# Side-chain swaps in an antibody Fv against a MerR family regulator

The starting design was an antibody Fv modelled against a mostly helical surface of a MerR family transcriptional regulator from Actinomycetes.

Target: MRIGDAAAAAGTTARALRFYEQRGLLPPPARTPTGQRQYGAADVALVRVIRELLALGLTIEDLRTRADRLPLLAQDPPPPCGSGGSGSSGDGFAPVVDRRIAALDEEIARLTRQREELARRASPVAG

Starting design: VH: QVQLVQSGAEVKKPGASVKVSCKASGYTFKYFAMHWVRQAPGQGLEWMGYIVPIYDWEKYNEKFKGKATMTSDTSASTAYMELSSLRSDDTAVYYCARGEEFSVGFAYWGQGTTVTVSS VL: DIVMTQSPSTLSASVGDRVTITCKASQSINKNLAWYQQKPGKAPKLLISDATSLNSGVPSRFSGSGSGTEFTLTISSLQPDDFATYFCQQEQGSTPTFGQGTKLEIK

In silico complex, binder last:
């Protein structure tokens, strides 16, 4: 499929696909004899993984440092959490994902405290 | 058990080419990048590049572009690296290696293939 | 490319000693660092991933620490099997690079 159809299938734009390619998150796509980009179902699956990880708070740089490993997440079916051979290290997520989870937990704690402060201010305190 | 078994030692003359193989077992070959690392005699380790078989996605260290060509055969669970226009400074041990899912580093290594280039 | 510099280049020690090998990156690599052990004629063996995580099957006397630009591999009590060459490796840059190695010799 051409870049526009692939973008639509992955829920994104042609600009995003070119950006991911430029940043090293996608392989260079196959080309038609006239030089136009072609994408398959495996490419669309990879783009969906990239978008899901970004939506979870990972950065482009986080994904770039693990670009060679992203195809594993795009396999069908995807690997289960903690699929390694050593059961004791089966925390379910890569260390980069764990670092982002920790950062999100800190932000959740901060926002929770802020919400509680606002709730106290909104409470009708009769002294 | 993940295993990477490489082809045997090669002795070549300058100008020739050589193709090293790395047969993988114990995991789903096509989804993992296969990396290649060289070690010249008495020297450290030097990353050469990788291939991700499901996409034929090759990435090379700039130093080895035009020298090394990485390919794979998914039906044989085998990765290949071809070195062209061999020179004496291409003499080295060449390793294939695979990382874990998300951890930094190569947990699995082939036994190495010694390529000797001499006149 | 990110340059990885190890120190010392050679270290002499006795069985039972605590030893420390350091690795310095030319720019921040966060925790994207691995440590390897290599014996003559053998492939490298992964010891530590992500700066601090012990690889499966590696004895607990090995530990890694550090973040950013400076990293340390520590062996708390040397065993005869630990005399080898040690390498660090970064995966932050687009080209993974290795330190030049530290040869650990019996005193």
């Amino acid at each position: 499929m051409r870049i526009g159809d692939a973008a639509a299938a992955a829920g994104t734009t042609a600009r995003a696909l070119r950006f991911y390619e430029q940043r090293g998150l996608l392989p260079p796509p196959a080309r038609t004899p006239t030089g136009q980009r072609q994408y398959g179902a495996a490419d669309v699956a990879l783009v969906r993984v990239i978008r899901e990880l970004l939506a979870l708070g990972l950065t482009i740089e986080d994904l770039r440092t693990r670009a060679d490993r992203l195809p594993l997440l795009a396999q069908d079916p995807p690997p289960p959490c903690g699929s390694g051979g050593s059961g004791s290290s089966g925390d379910g997520f890569a260390p980069v994902v764990d670092r982002r989870i920790a950062a999100l937990d800190e932000e959740i704690a901060r926002l929770t405290r802020q919400r509680e402060e606002l709730a106290r201010r909104a409470s009708p305190v009769a002294g | 058990q993940v295993q990477l078994v490489q082809s045997g030692a090669e002795v070549k003359k300058p100008g020739a080419s050589v193709k090293v193989s790395c047969k993988a077992s114990g995991y789903t070959f096509k989804y993992f990048a296969m990396h290649w690392v060289r070690q010249a005699p008495g020297q450290g380790l030097e990353w050469m590049g990788y291939i991700v078989p499901i996409y034929d996605w090759e990435k090379y260290n700039e130093k080895f572009k035009g020298k090394a060509t990485m390919t794979s055969d998914t039906s044989a669970s085998t990765a290949y690296m071809e070195l062209s226009s061999l020179r004496s400074d291409d003499t080295a041990v060449y390793y294939c290696a695979r990382g874990e899912e998300f951890s930094v580093g190569f947990a699995y290594w082939g036994q190495g293939t010694t390529v000797t280039v001499s006149s | 490319d990110i340059v990885m510099t190890q120190s010392p280049s050679t270290l002499s020690a006795s069985v039972g000693d605590r030893v420390t090998i350091t690795c310095k990156a030319s720019q921040s690599i966060n925790k994207n660092l691995a440590w390897y052990q290599q014996k003559p004629g053998k492939a490298p063996k992964l010891l530590i991933s992500d700066a601090t995580s012990l690889n499966s099957g590696v004895p607990s006397r090995f530990s890694g620490s550090g973040s950013g630009t400076e990293f340390t591999l520590t062996i708390s009590s040397l065993q005869p099997d630990d005399f080898a060459t040690y390498f660090c490796q970064q995966e932050q840059g687009s080209t993974p690079t290795f330190g030049q190695g530290t040869k650990l010799e019996i005193k």

Numbering runs sequentially along each chain. Binder residues carry VH or VL, and all others belong to the target.

VH Y55 and VH W57 lay against a largely nonpolar patch around P27, while VH H35 hydrogen-bonded to D68. CDR-H3 met R66, R69, L72 and L73. VL D50 and VL E91 formed salt bridges with R66 and R69, respectively.

All structures and outcomes here were computed, with nothing measured in a lab. Each step was made on the best design so far, called the template, and compared with it.

## 1. VH Y50F and VH Y55L

Swapping in VH Y50F and VH Y55L tightened the predicted hold on the target. In CDR-H2, VH F50 rested against D68 as the tyrosine had. VH L55 kept P27, A42 and P71, exchanged L46 for D43, and gave up a hydrogen bond to the A42 backbone. Elsewhere, VH F102 gained contact with G92 and F93. This step alone could not divide the credit, and both swaps entered the template.

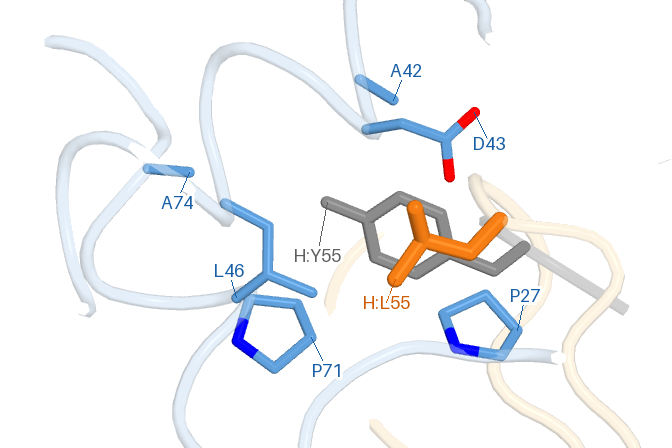
VH Y55L near P27, A42, D43 and P71, with the old side chain gray, the new one orange and target residues blue. Here and below, any dashes link polar atoms that lie close in one sampled model; only those that persist from model to model count as bonds in the text.

## 2. VH F50L

VH F50L was predicted to be highly detrimental to binding. The phenylalanine had leaned on D68, but with leucine the complex could not be modelled reliably. Since tyrosine and phenylalanine both made that contact, the site may need a flat aromatic ring. The template kept VH F50.

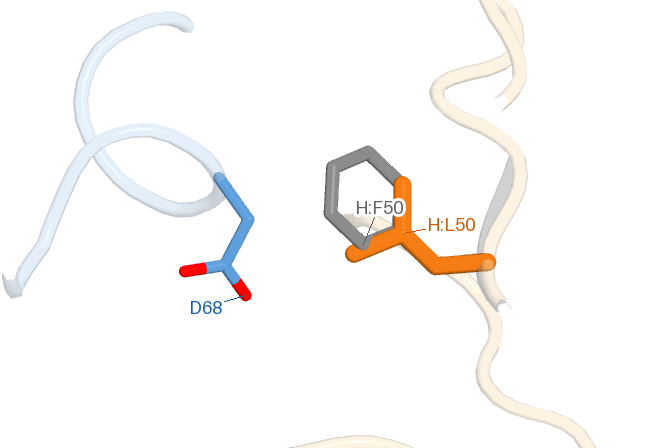
VH F50L beside D68, laid onto the template's pose.

## 3. VH Y31F and VL E91D

Versus the template, the variant with VH Y31F and VL E91D was expected to bind far worse. In CDR-H1, VH F31 preserved the contacts with L72 and Q75. In CDR-L3, VL D91 lost the salt bridge to R69 and only grazed T65. Aspartate is one carbon shorter than glutamate and probably fell short of the arginine, though neither swap was tested alone. Both were dropped.

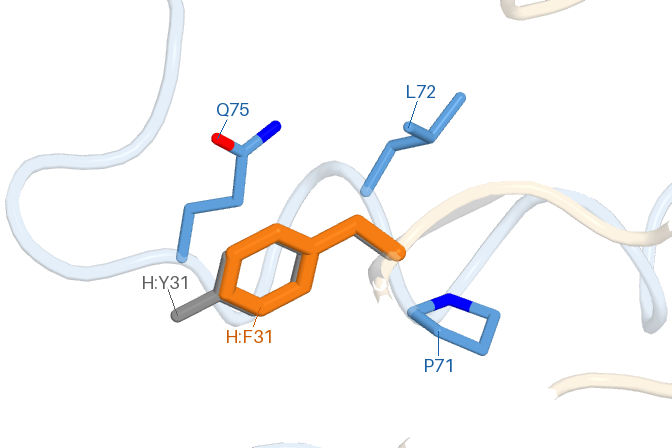
VH Y31F with P71, L72 and Q75.

## 4. VL E91N and VL Q92E

With VL E91N and VL Q92E, the modelled grip became much looser. Neutral VL N91 hydrogen-bonded to the T65 backbone instead of pairing with R69. VL E92 kept its backbone hydrogen bond to R64 and added a salt bridge there, but put a negative charge beside E61, which the glutamine had hydrogen-bonded. The lost pairing, the repulsion or both could be responsible. Neither swap was retained.

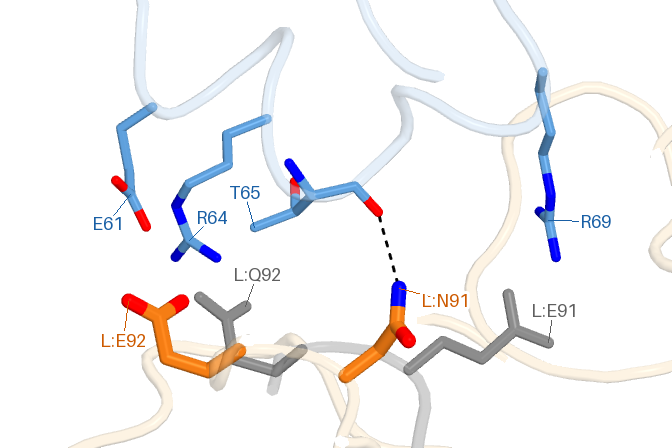
VL E91N and VL Q92E among E61, R64, T65 and R69.

## 5. VH L55Y

Applied to the template, VH L55Y was predicted to harm binding. The restored tyrosine regained L46 and its hydrogen bond to the A42 backbone, while losing D43. This reversal isolated one swap from step 1 and supported leucine, which stayed. A compact aliphatic side chain apparently suited this patch better, even without the hydrogen bond.

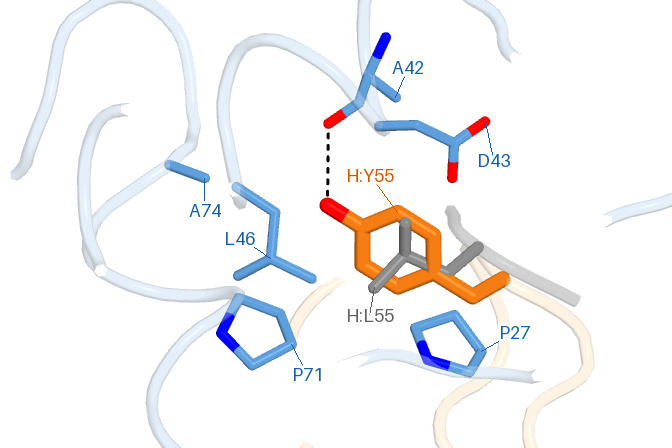
VH L55Y with P27, A42, D43, L46 and P71.

## 6. VH Y31R

Compared with the template, VH Y31R bound far worse in the prediction. The tyrosine had lain against L72 and Q75, whereas the arginine variant had no dependable placement, leaving no contacts to explain the loss. A flexible, charged chain may be a poor substitute for the ring. VH Y31 remained.

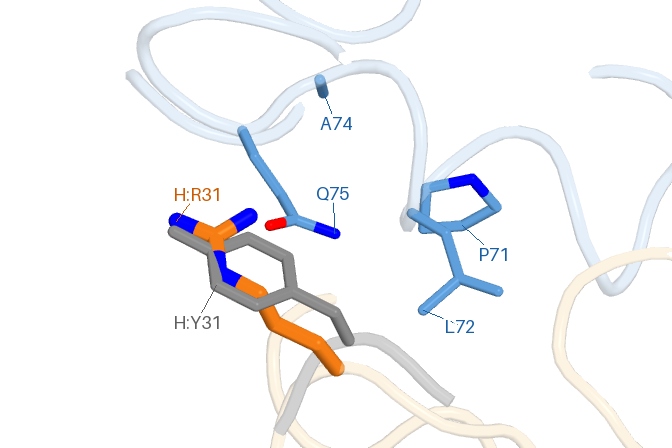
VH Y31R near P71, L72, A74 and Q75.

## 7. VH G99T

The swap VH G99T made the computed hold tighter. Glycine at this CDR-H3 position had hardly reached R69, while threonine settled against it. The backbone hydrogen bond from VH E100 to R69 disappeared, so the added packing, or perhaps a stiffer loop, seems to have outweighed that loss. VH T99 joined the template.

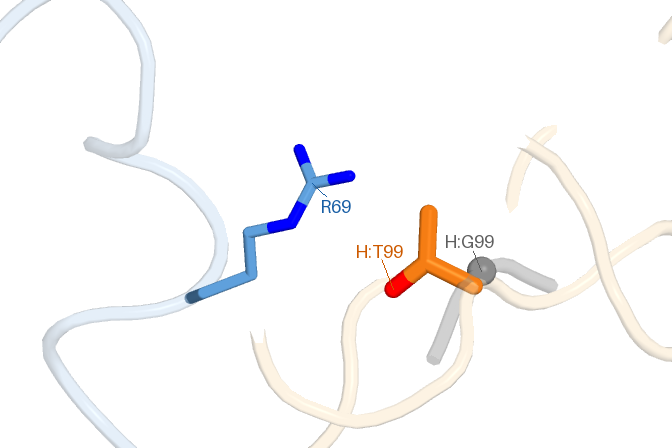
VH G99T beside R69.

## 8. VH T99K

VH T99K was expected to be severely detrimental to binding. Threonine had sat against R69, and the lysine variant yielded no trustworthy pose. A long, positive side chain could both crowd and repel that arginine, which would fit a site with room for a small, neutral group. Threonine was kept.

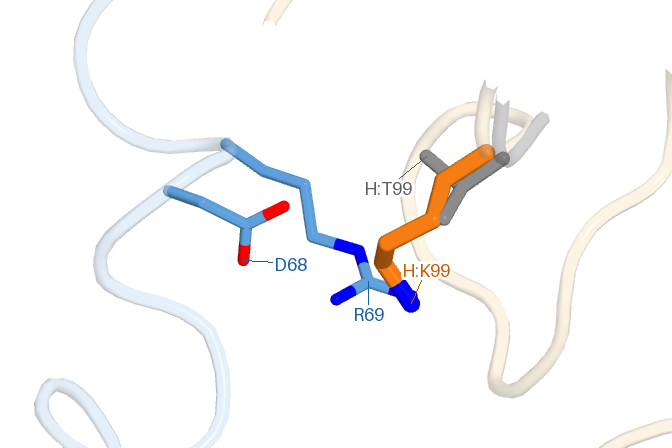
VH T99K near D68 and R69, overlaid on the template's pose.

## 9. VH F102S

Against the template, VH F102S was predicted to bind much more weakly. This CDR-H3 phenylalanine had touched R69, L72, L73, G92 and F93, with its backbone hydrogen-bonded to R66. The serine variant could not be placed with confidence, plausibly because a small polar group cannot fill the ring's space. The swap was discarded.

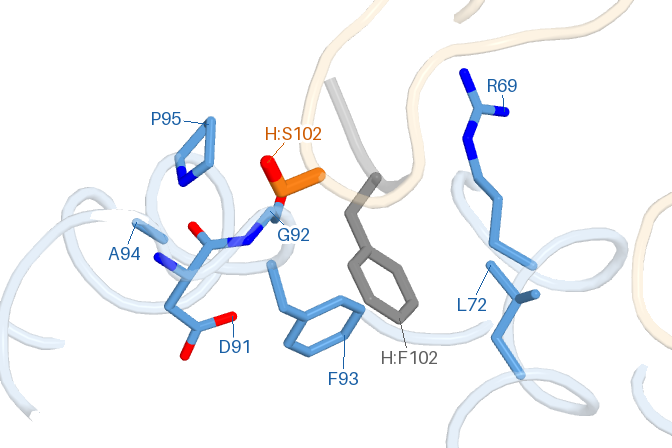
VH F102S on the template's pose, with R69, L72, G92 and F93.

## 10. VH F102E and VH V104D

Together, VH F102E and VH V104D greatly loosened the predicted hold. They replaced the well-packed ring and a valine that had only brushed R66 and R69. Acids might seem natural partners for those arginines, yet no reliable arrangement emerged. The two effects could not be separated here, and the template stood.

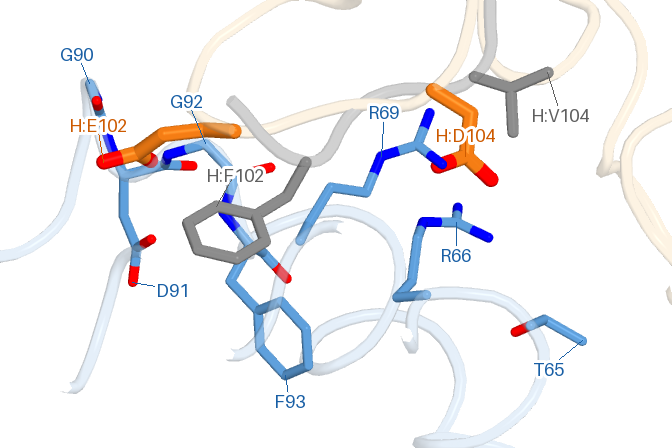
VH F102E and VH V104D on the template's pose, near R66, R69, G92 and F93.

## 11. VH F102E

On its own, VH F102E was computed to be very damaging to binding. The pose was again uncertain, so this swap sufficed for a large loss without VH V104D. Serine and glutamate both fared badly, suggesting that the missing hydrophobic bulk against L72, L73 and F93 was the shared problem. VH F102 stayed.

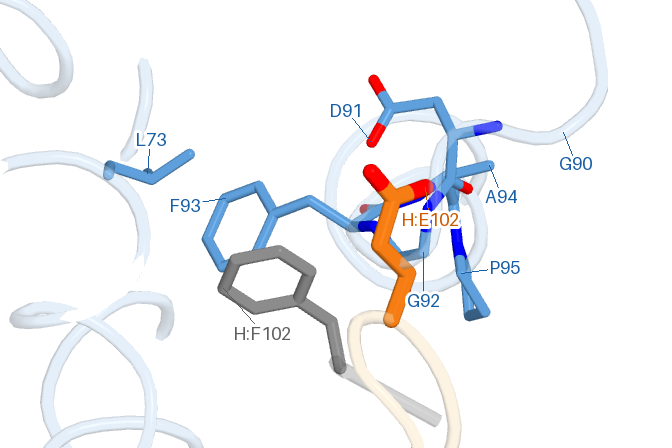
VH F102E laid onto the template's pose, with L73, D91, G92 and F93.

## 12. VH E101G

Relative to the template, VH E101G was predicted to bind better. The glutamate had rested on L72, while glycine only skimmed R69 and L72, so the contacts did not explain the gain. Glycine may have let CDR-H3 bend more comfortably, or removed the cost of partly burying a charge. The swap was carried forward.

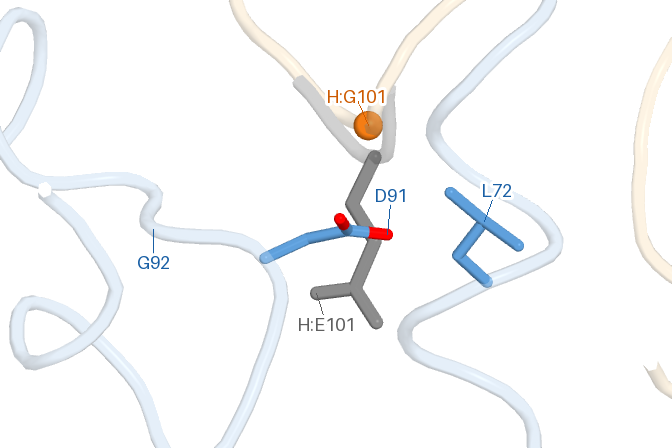
VH E101G with L72, D91 and G92.

## 13. VH Y31E

After VH Y31E, the modelled hold was far looser. Glutamate maintained the tyrosine's contact with Q75 and even added a hydrogen bond to it, but VH F102 lost touch with L72. That lost packing, or the cost of a charge near nonpolar surface, may have outweighed the new bond. The template was unchanged.

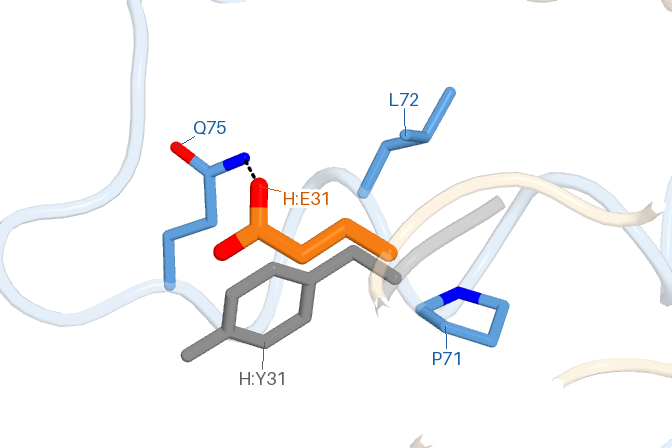
VH Y31E beside P71, L72 and Q75.

## 14. VH Y31D

VH Y31D was predicted to be detrimental to binding, though less so than glutamate. Aspartate still met Q75, while VH V52 lost P71 and VH F102 picked up P79. Charges of either sign had now fared poorly here, suggesting a preference for a neutral ring. Tyrosine was retained.

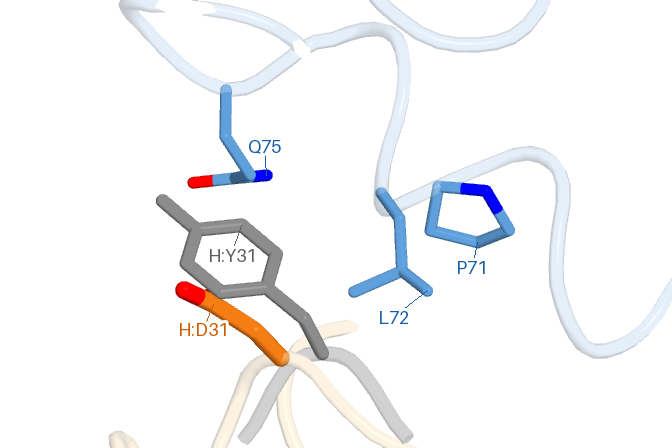
VH Y31D beside P71, L72 and Q75.

## The resulting design

The best design combined VH Y50F, VH Y55L, VH G99T and VH E101G. Its interface was modelled with confidence, and it was predicted to bind far better than the start.

Final design: VH: QVQLVQSGAEVKKPGASVKVSCKASGYTFKYFAMHWVRQAPGQGLEWMGFIVPILDWEKYNEKFKGKATMTSDTSASTAYMELSSLRSDDTAVYYCARTEGFSVGFAYWGQGTTVTVSS VL: DIVMTQSPSTLSASVGDRVTITCKASQSINKNLAWYQQKPGKAPKLLISDATSLNSGVPSRFSGSGSGTEFTLTISSLQPDDFATYFCQQEQGSTPTFGQGTKLEIK

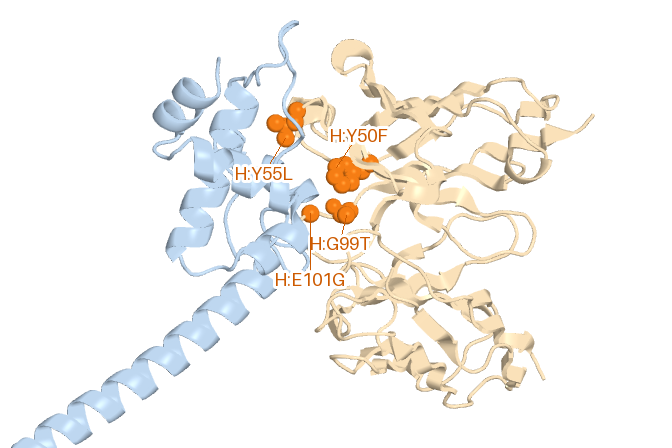
The whole final complex, with the target pale blue, the binder pale orange and side chains that differ from the start as orange spheres.

## What this target wants from a binder

The predictions favored a hydrophobic ring at VH 102, nestled among L70, L72, L73 and F93, and an aromatic side chain at VH 50 against D68. They preferred leucine to tyrosine at VH 55, near P27 and P71, and kept tyrosine at VH 31 beside Q75. Within CDR-H3, they favored threonine at VH 99 against R69, and glycine at VH 101.

Charge appeared useful where it had a partner in reach, as VL D50 had in R66 and VL E91 in R69, although the former was never varied and the latter changed only in paired swaps. The predictions argued for preserving those salt bridges, and for avoiding charged side chains at VH 31, lysine at VH 99, and loss of the rings at VH 50 and VH 102.